# Side-chain substitutions in a minibinder against a Flavobacteriales GIY-YIG domain-containing protein

Target sequence: MKIKSSIKEDLEGSFVYLIFSRELLYIGETQKITFSRWIQHFYYKGTFYKKIENKGLKISEYLNDLNLISVELTEVRNDYSENRWKVITQAVEHAIHEELSCYRTNLMKNYYEKYYPYTDSFEIISDTSRTCPKSIPNKDWDYARNYASKILIEIYNYL

Starting binder sequence: HNKEDILKELRKILKKGKKEDDQDAAHQLHLKIMARIVKDNPKLEQYAYRLQKHLLKAIVYAQKDNEKKVEKNLDKMGEILSQ

The two are predicted to dock like this:
């Protein structure tokens, strides 16, 4: 995997990305450049924008502490054929949500305690109800969960 | 490329993006301009994170009709483009 922030127009890949500020964390996936997804999120009809405003929060108060991480899942494209890239990327995205909801929020804790002392936890405002694979083999779930754990370790070391 | 021309195009796109019907087109133009900046100036890839953050802030403030904060963030992008 490669942790990066890229704005190259022609960049293709399988990506998981994190958008976080203060107590809020959004996790998503894409098969295209992650910057495209970030711009969509901050458009007023975008998912991130709407989730903040629907909570009665002001998005302008989150902009100064905004953090953006893109993770290219290079191993997924090497280990699977092209017709599987999207579904396996979505499985990895879901597995990250599983791990973070199951007491593994420690990944971000040292970052938040050091830089944002206002919060002792963060709220995941993304979900995978629409993107979670419905039927893939257990070996692919084992792959995705193992990969998700590696991603979270690498993000912890990156932060 | 001239940083003033880049910032002029960004202002135009941000103004277009305020109209509901034009936002997908404005989104695609934002992507093309940012990719062109990095393609033409490979050294600026190391600043891509900061450029992206200021552009996202400008997008939000343009949608809220906060021209002062739009210009503040575009000025920061101009500083980065000038090194």
């Amino acid at each position: 995997m490669k942790i990066k922030s890229s704005i190259k127009e022609d960049l293709e890949g399988s990506f998981v990305y994190l958008i976080f500020s203060r107590e809020l964390l959004y996790i998503g996936e894409t098969q295209k450049i992650t910057f495209s997804r970030w711009i969509q999120h901050f458009y007023y009809k975008g998912t991130f924008y709407k989730k903040i405003e629907n909570k009665g929060l002001k998005i302008s108060e989150y902009l100064n502490d905004l953090n953006l991480i893109s993770v290219e899942l290079t191993e997924v494209r090497n280990d699977y054929s092209e017709n599987r890239w999207k579904v396996i990327t979505q499985a990895v995205e879901h597995a990250i949500h599983e791990e973070l909801s199951c007491y593994r929020t420690n990944l971000m804790k040292n970052y938040y305690e050091k830089y944002y002392p206002y919060t002792d936890s963060f709220e995941i405002i993304s979900d995978t109800s629409r993107t979670c694979p419905k039927s893939i083999p257990n070996k692919d779930w084992d792959y995705a969960r193992n990969y998700a754990s590696k991603i979270l370790i690498e993000i912890y070391n990156y932060l | 490329h001239n940083k003033e021309d880049i910032l002029k195009e960004l202002r135009k796109i941000l103004k277009k993006g305020k109209k509901e019907d034009d936002q997908d087109a404005a989104h695609q133009l934002h992507l093309k301009i940012m990719a062109r900046i990095v393609k033409d100036n490979p050294k600026l890839e190391q600043y891509a994170y900061r450029l992206q953050k200021h552009l996202l802030k400008a997008i939000v403030y343009a949608q809220k009709d906060n021209e002062k904060k739009v210009e503040k963030n575009l000025d920061k992008m101009g500083e980065i483009l000038s090194q």

The target is a GIY-YIG domain-containing protein from Flavobacteriales, possibly a single domain of it. The site centres on a target helix bearing F35, W38, I39 and F42. It is bordered by the target's loop around I7, its Y43–K45 loop, and a stretch that includes L63 and L68. The binder, an 83-residue minibinder, meets this surface with helices 2 and 3.

All structures and binding changes described here are computed predictions, not measurements. Each variant is built on the running best, initially the starting design, and compared with it.

## The helical face and its borders

Grafting E20A and V60L onto the running best greatly loosens its predicted grip on the target. Binder E20 originally forms a salt bridge with target K45, while binder V60, in helix 3, sits against target F42, I59 and L63. The variant has no reliable pose, so the lost charge pair and crowding by leucine are only possible causes.

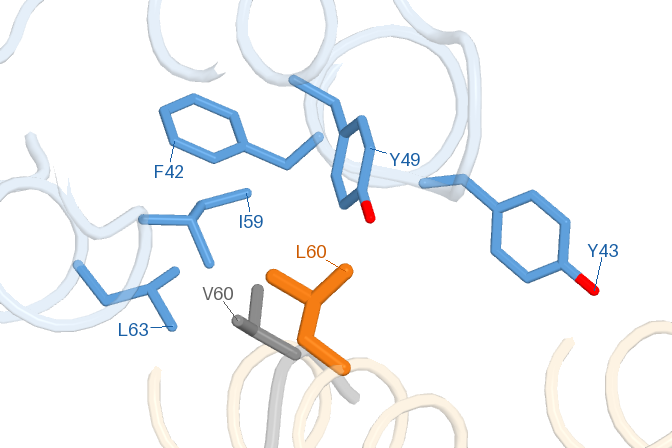
V60L beside target F42, I59 and L63, with the old side chain gray, the new one orange and target residues blue. The close-ups each come from a single predicted structure, whose polar contacts are dashed; the discussion ignores those that don't recur across predictions.

Given Q23K and V60A, the model expects sharply diminished binding. In the starting design, binder Q23 rests against target Y43. Lysine adds a charge there, and alanine shortens the reach of position 60 toward its hydrophobic partners. No dependable complex emerges, and the two effects cannot be separated.

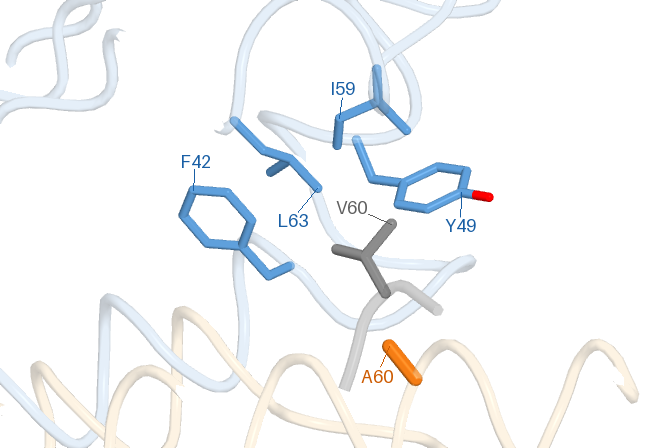
V60A laid onto the earlier pose, near target F42, Y49, I59 and L63.

In terms of predicted binding, L31A with K53W is a large step backward. Binder L31 originally covers target F35 and S36, and binder K53 hydrogen-bonds to the backbone of target L66. Trimming one side chain and placing a bulky ring at the other could each do harm, but the variant's placement is too uncertain to tell.

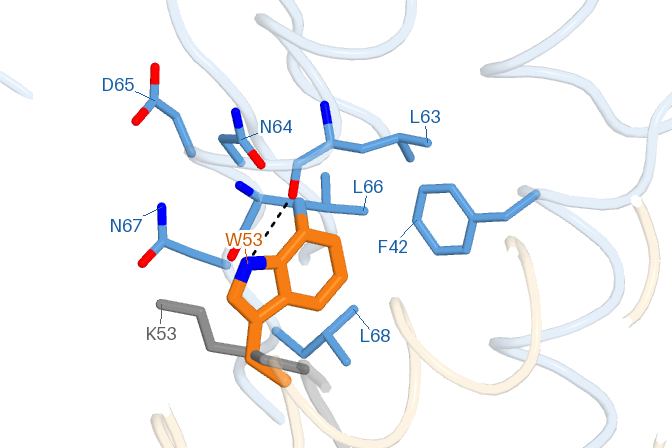
K53W beside target L63, N64, L66 and L68.

Computed affinity after Y49T and L56W is greatly reduced. Before the change, binder Y49 touches target S5 and hydrogen-bonds to the backbone of target L68, while binder L56 nestles among target W38, I39, F42 and L68. Threonine may be too short and tryptophan too large, although there is no trustworthy pose to confirm either.

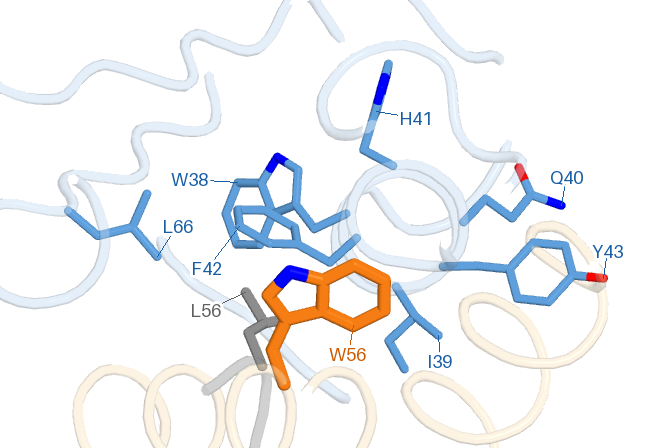
L56W laid onto the earlier pose, among target W38, I39 and F42.

Adding M34Y and L56K greatly weakens the modelled grip. Binder M34 originally lies against target I7 and F35, where tyrosine would be bulkier and more rigid. Lysine at 56 would carry a charge into hydrophobic surroundings, which is usually costly. Both explanations are inferences, since the model cannot place this variant reliably.

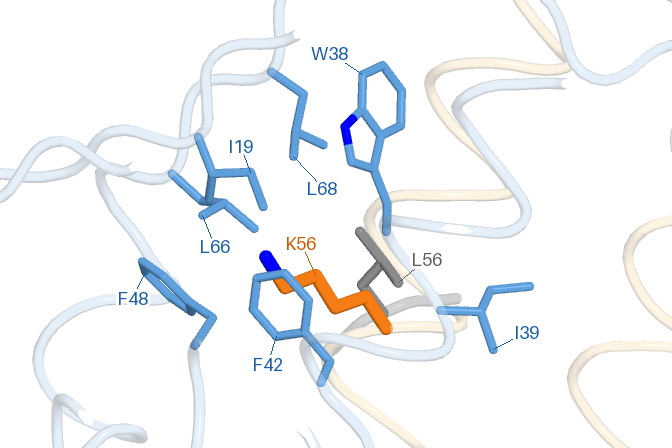
L56K laid onto the earlier pose, among target W38, I39, F42 and L68.

## Contacts around target I7 and Y43

With V38F, the model expects much improved binding. Like valine, phenylalanine at this helix 2 position contacts target I7, but it offers a broader nonpolar surface. Elsewhere, binder D24 gains a salt bridge with target K45, binder H30 touches and hydrogen-bonds to target Y43, and binder I59 leaves target I39. The larger ring may therefore reseat the whole helix. V38F is carried forward.

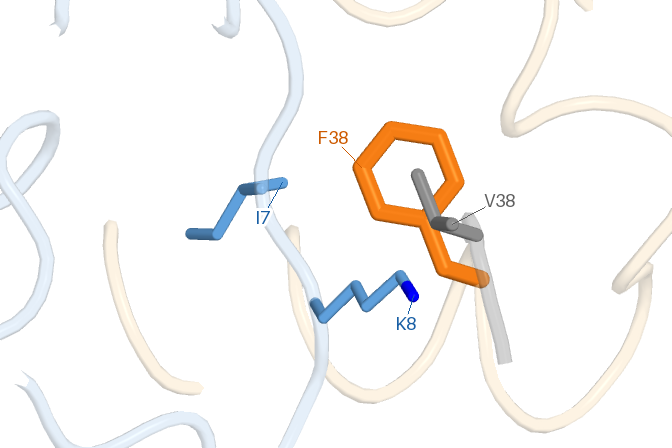
V38F beside target I7 and K8.

For predicted binding, K19W is a step backward from the running best. Lysine at this binder loop position only grazes target Y44, whereas tryptophan lies against target Y43 and adds a backbone hydrogen bond to it. However, the new salt bridge from binder D24 disappears, as do binder H30's bond to target Y43 and its contact with target I39. These losses seem to outweigh the local gain.

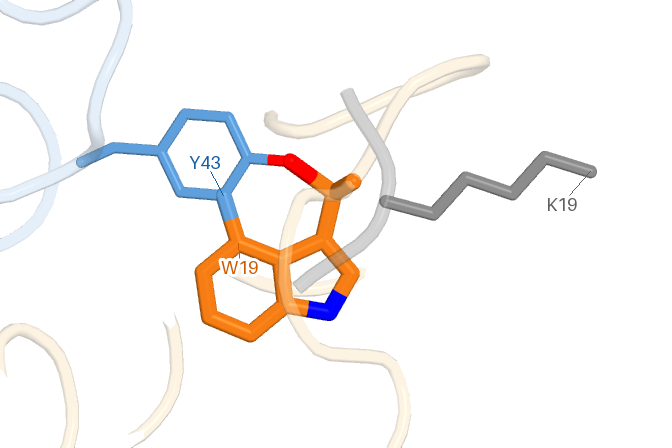
K19W beside target Y43.

Modelled affinity after H27S and I59K is far lower. In the running best, binder H27 hydrogen-bonds to target S36 and touches target I39 and Q40, while binder I59 meets target F42 and Y43. Serine may fall short of its partners, and lysine may suit the aromatic patch poorly. No credible pose is available to test either idea.

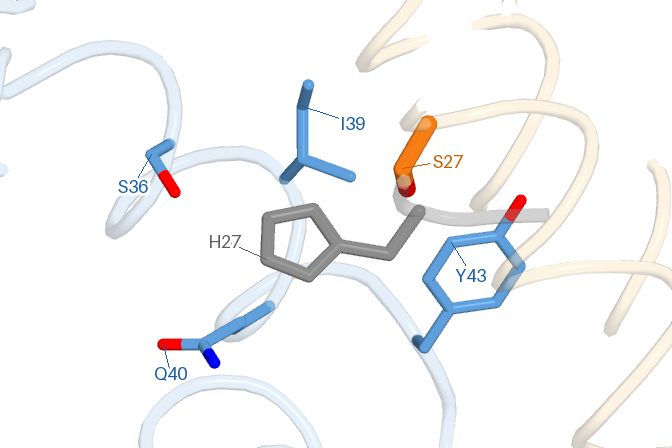
H27S laid onto the earlier pose, near target S36, I39, Q40 and Y43.

Grafting on K53R and I59V greatly loosens the predicted grip. Arginine keeps the bond to the backbone of target L66 and adds one to that of target N64. Valine retains target F42 and Y43 and also reaches target I39. Binder L31 loses target I39 and binder K64 loses its bond to target Y49, but this mixed exchange does not explain so large a drop.

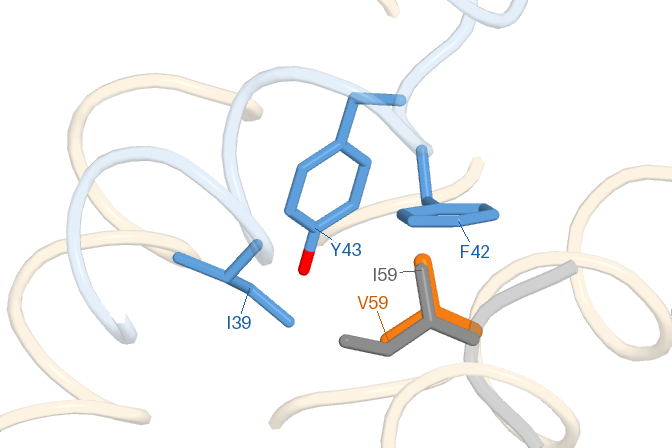
I59V beside target I39, F42 and Y43.

## The ends of helix 3 and the target's Y43–K45 loop

Given E45K and K64L, the model expects essentially unaltered binding. Binder position 45 trades contact with target K8 for target E9. Leucine at 64 gives up a hydrogen bond to target Y49 and a salt bridge with target E53, merely brushing the surface instead. Those polar links may contribute little, or the substitutions may offset each other. Neither is kept.

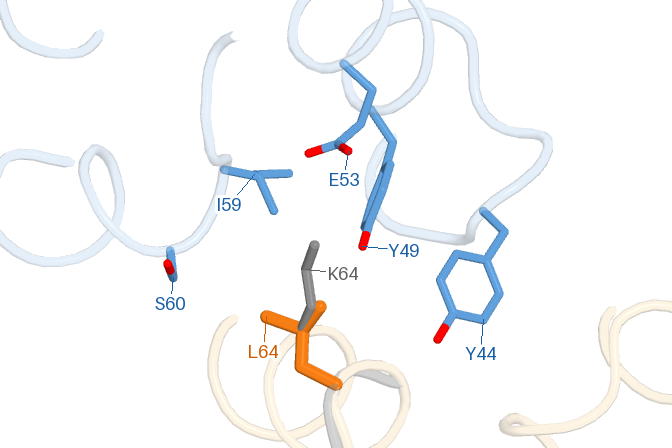
K64L near target Y49, E53 and S60.

In terms of computed binding, Q63I is a major setback. Binder Q63 hydrogen-bonds to the backbone of target F42 and Y44. Isoleucine still touches target Y43 and Y44, with a backbone hydrogen bond to the latter, but its side chain cannot replace the amide's bonds. That loss is the likely cause, although binder I59 also parts from target F42.

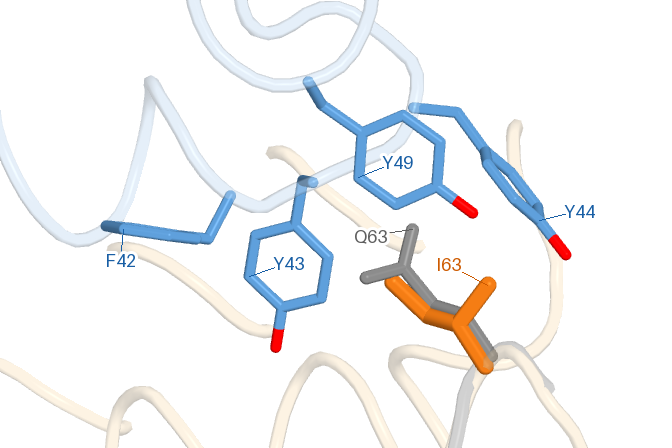
Q63I beside target F42, Y43 and Y44.

Predicted affinity after K19F is sharply reduced. Like tryptophan, phenylalanine replaces a glancing contact with packing and a backbone bond at target Y43. The salt bridge between binder D24 and target K45 again breaks, and binder H27 loses its bonds to target S36, despite some new packing along helix 2. Both aromatic substitutions at 19 appear to disturb that helix's polar contacts.

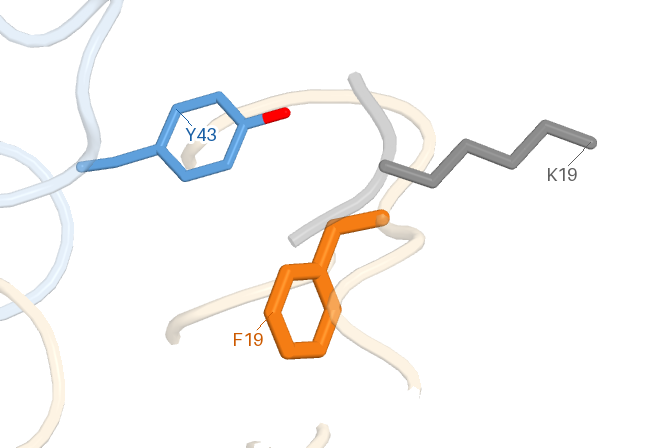
K19F beside target Y43, with the old binder laid onto the new pose.

Introducing Q63Y greatly weakens the modelled grip. The variant has no convincing pose, so its contacts cannot be read. Together with Q63I, it suggests that bonding to the backbone of target F42 and Y44 depends on glutamine's slender amide, which neither a branched nor an aromatic side chain reproduces.

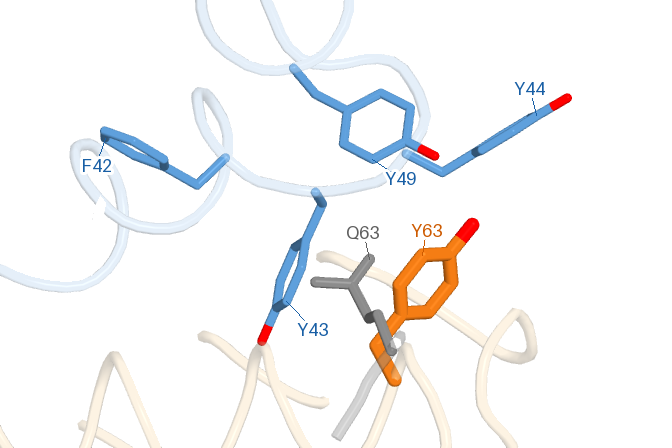
Q63Y near target F42, Y43, Y44 and Y49.

## The target's F35–W38 patch and the rim

With E45Q and Q52I, the model expects improved binding. Binder position 45 moves from target K8 to I7. At 52, glutamine touches target F35, whereas isoleucine also reaches target W38. Binder Y49 gains target W38 too, while losing its bond to the backbone of target L68. Better nonpolar coverage of the aromatic patch is a plausible reason, though neither substitution is tested alone. Both are carried forward.

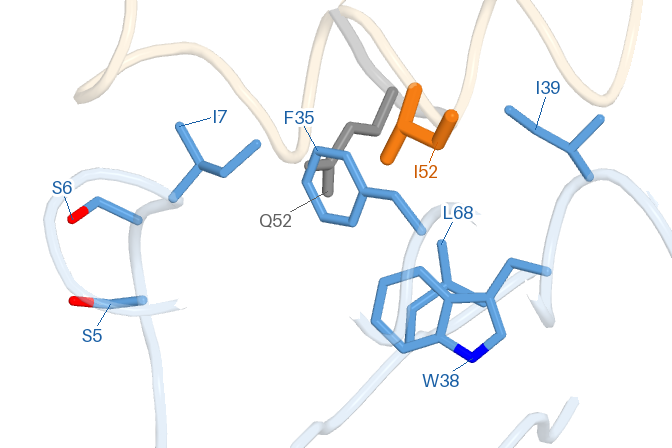
Q52I among target I7, F35, W38 and I39.

For predicted binding, I13V with H27F is a large step backward. Binder position 13, in helix 1, only skims target Y43 before and after. Phenylalanine at 27 lies against target S36, I39 and Q40 but cannot make histidine's hydrogen bonds to S36. Their loss is the likelier cause, although an effect of I13V on the binder's fold remains possible.

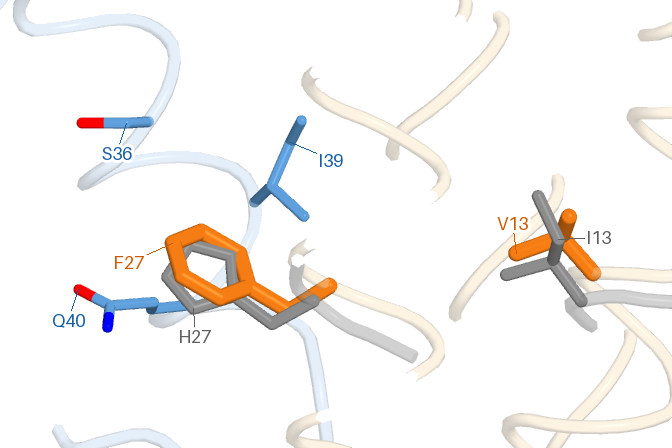
H27F and I13V, with target S36, I39 and Q40.

Computed affinity after I33L and K64D is improved. Binder position 33 has no persistent target contact in either form. Aspartate at 64 loses the salt bridge with target E53 and only grazes target Y49 and S60, while binder V60 shifts from target Y49 to S60. These contacts do not account for the gain. Both substitutions join the running best.

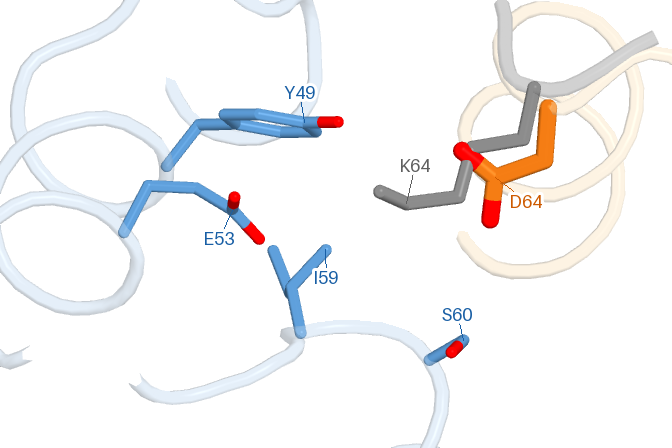
K64D near target Y49, E53, I59 and S60.

Grafting on I52H and K53R greatly loosens the predicted grip. Binder I52 now spans target F35, W38 and I39, and histidine retains only F35. Binder Y49 also withdraws from target F35 and W38 toward L68. Arginine adds bonds to the backbone of target L63 and N64, apparently without compensating. Thinner hydrophobic packing may be responsible, but K53R also occurs in an earlier losing variant and could contribute.

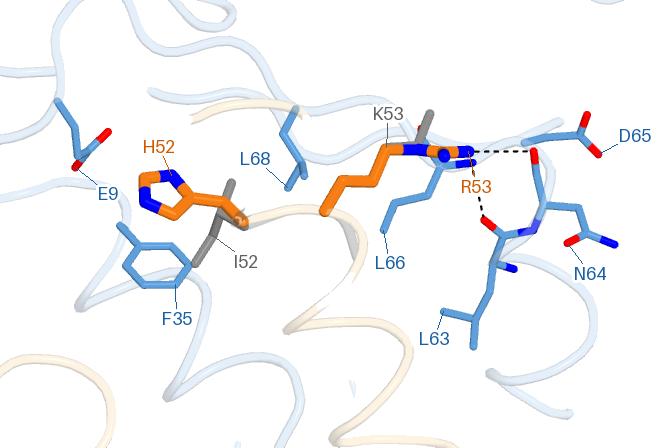
K53R and I52H, with target F35, L63, N64, L66 and L68.

## The whole interface

The best design carries I33L, V38F, E45Q, Q52I and K64D. It is predicted to bind far better than the starting design, and its interface is modelled with confidence.

Final binder sequence: HNKEDILKELRKILKKGKKEDDQDAAHQLHLKLMARIFKDNPKLQQYAYRLIKHLLKAIVYAQDDNEKKVEKNLDKMGEILSQ

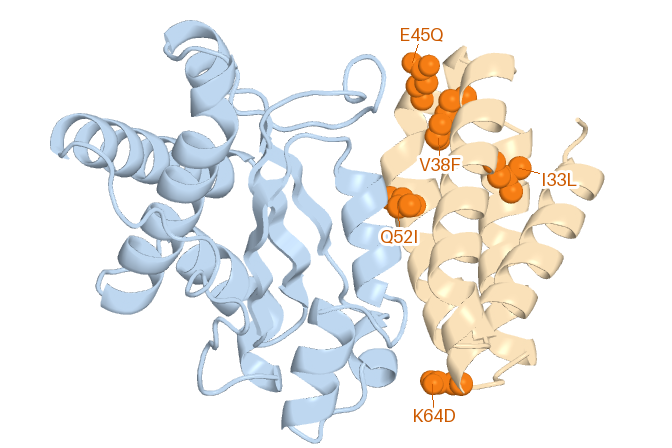
The final complex, with the target pale blue, the binder pale orange and side chains that differ from the start as orange spheres.

The predictions favor a closely fitted nonpolar face on the binder. Phenylalanine at 38, against target I7, is the only gain traced to a single substitution. Isoleucine at 52 and leucine at 56 cover the target's F35–F42 helix, supported by binder M34, Y49 and I59, while valine at 60 meets target F42 and L63. Medium-sized aliphatic side chains appear best at 52, 56, 59 and 60, although that evidence comes from paired substitutions.

Around this face, the predictions favor specific polar groups on the binder: glutamine at 63 for the backbone of target F42 and Y44, probably histidine at 27 for target S36, and undisturbed links from binder D24 and H30 to target K45 and Y43. Binder positions 45 and 64 are more tolerant, with glutamine and aspartate in the best design. Lysine remains the safest choice at 53, since every paired variant that replaces it fares much worse. The predictions argue against aromatic rings at binder position 19, against charge or extra bulk at 56, and against assuming that an added contact means tighter binding.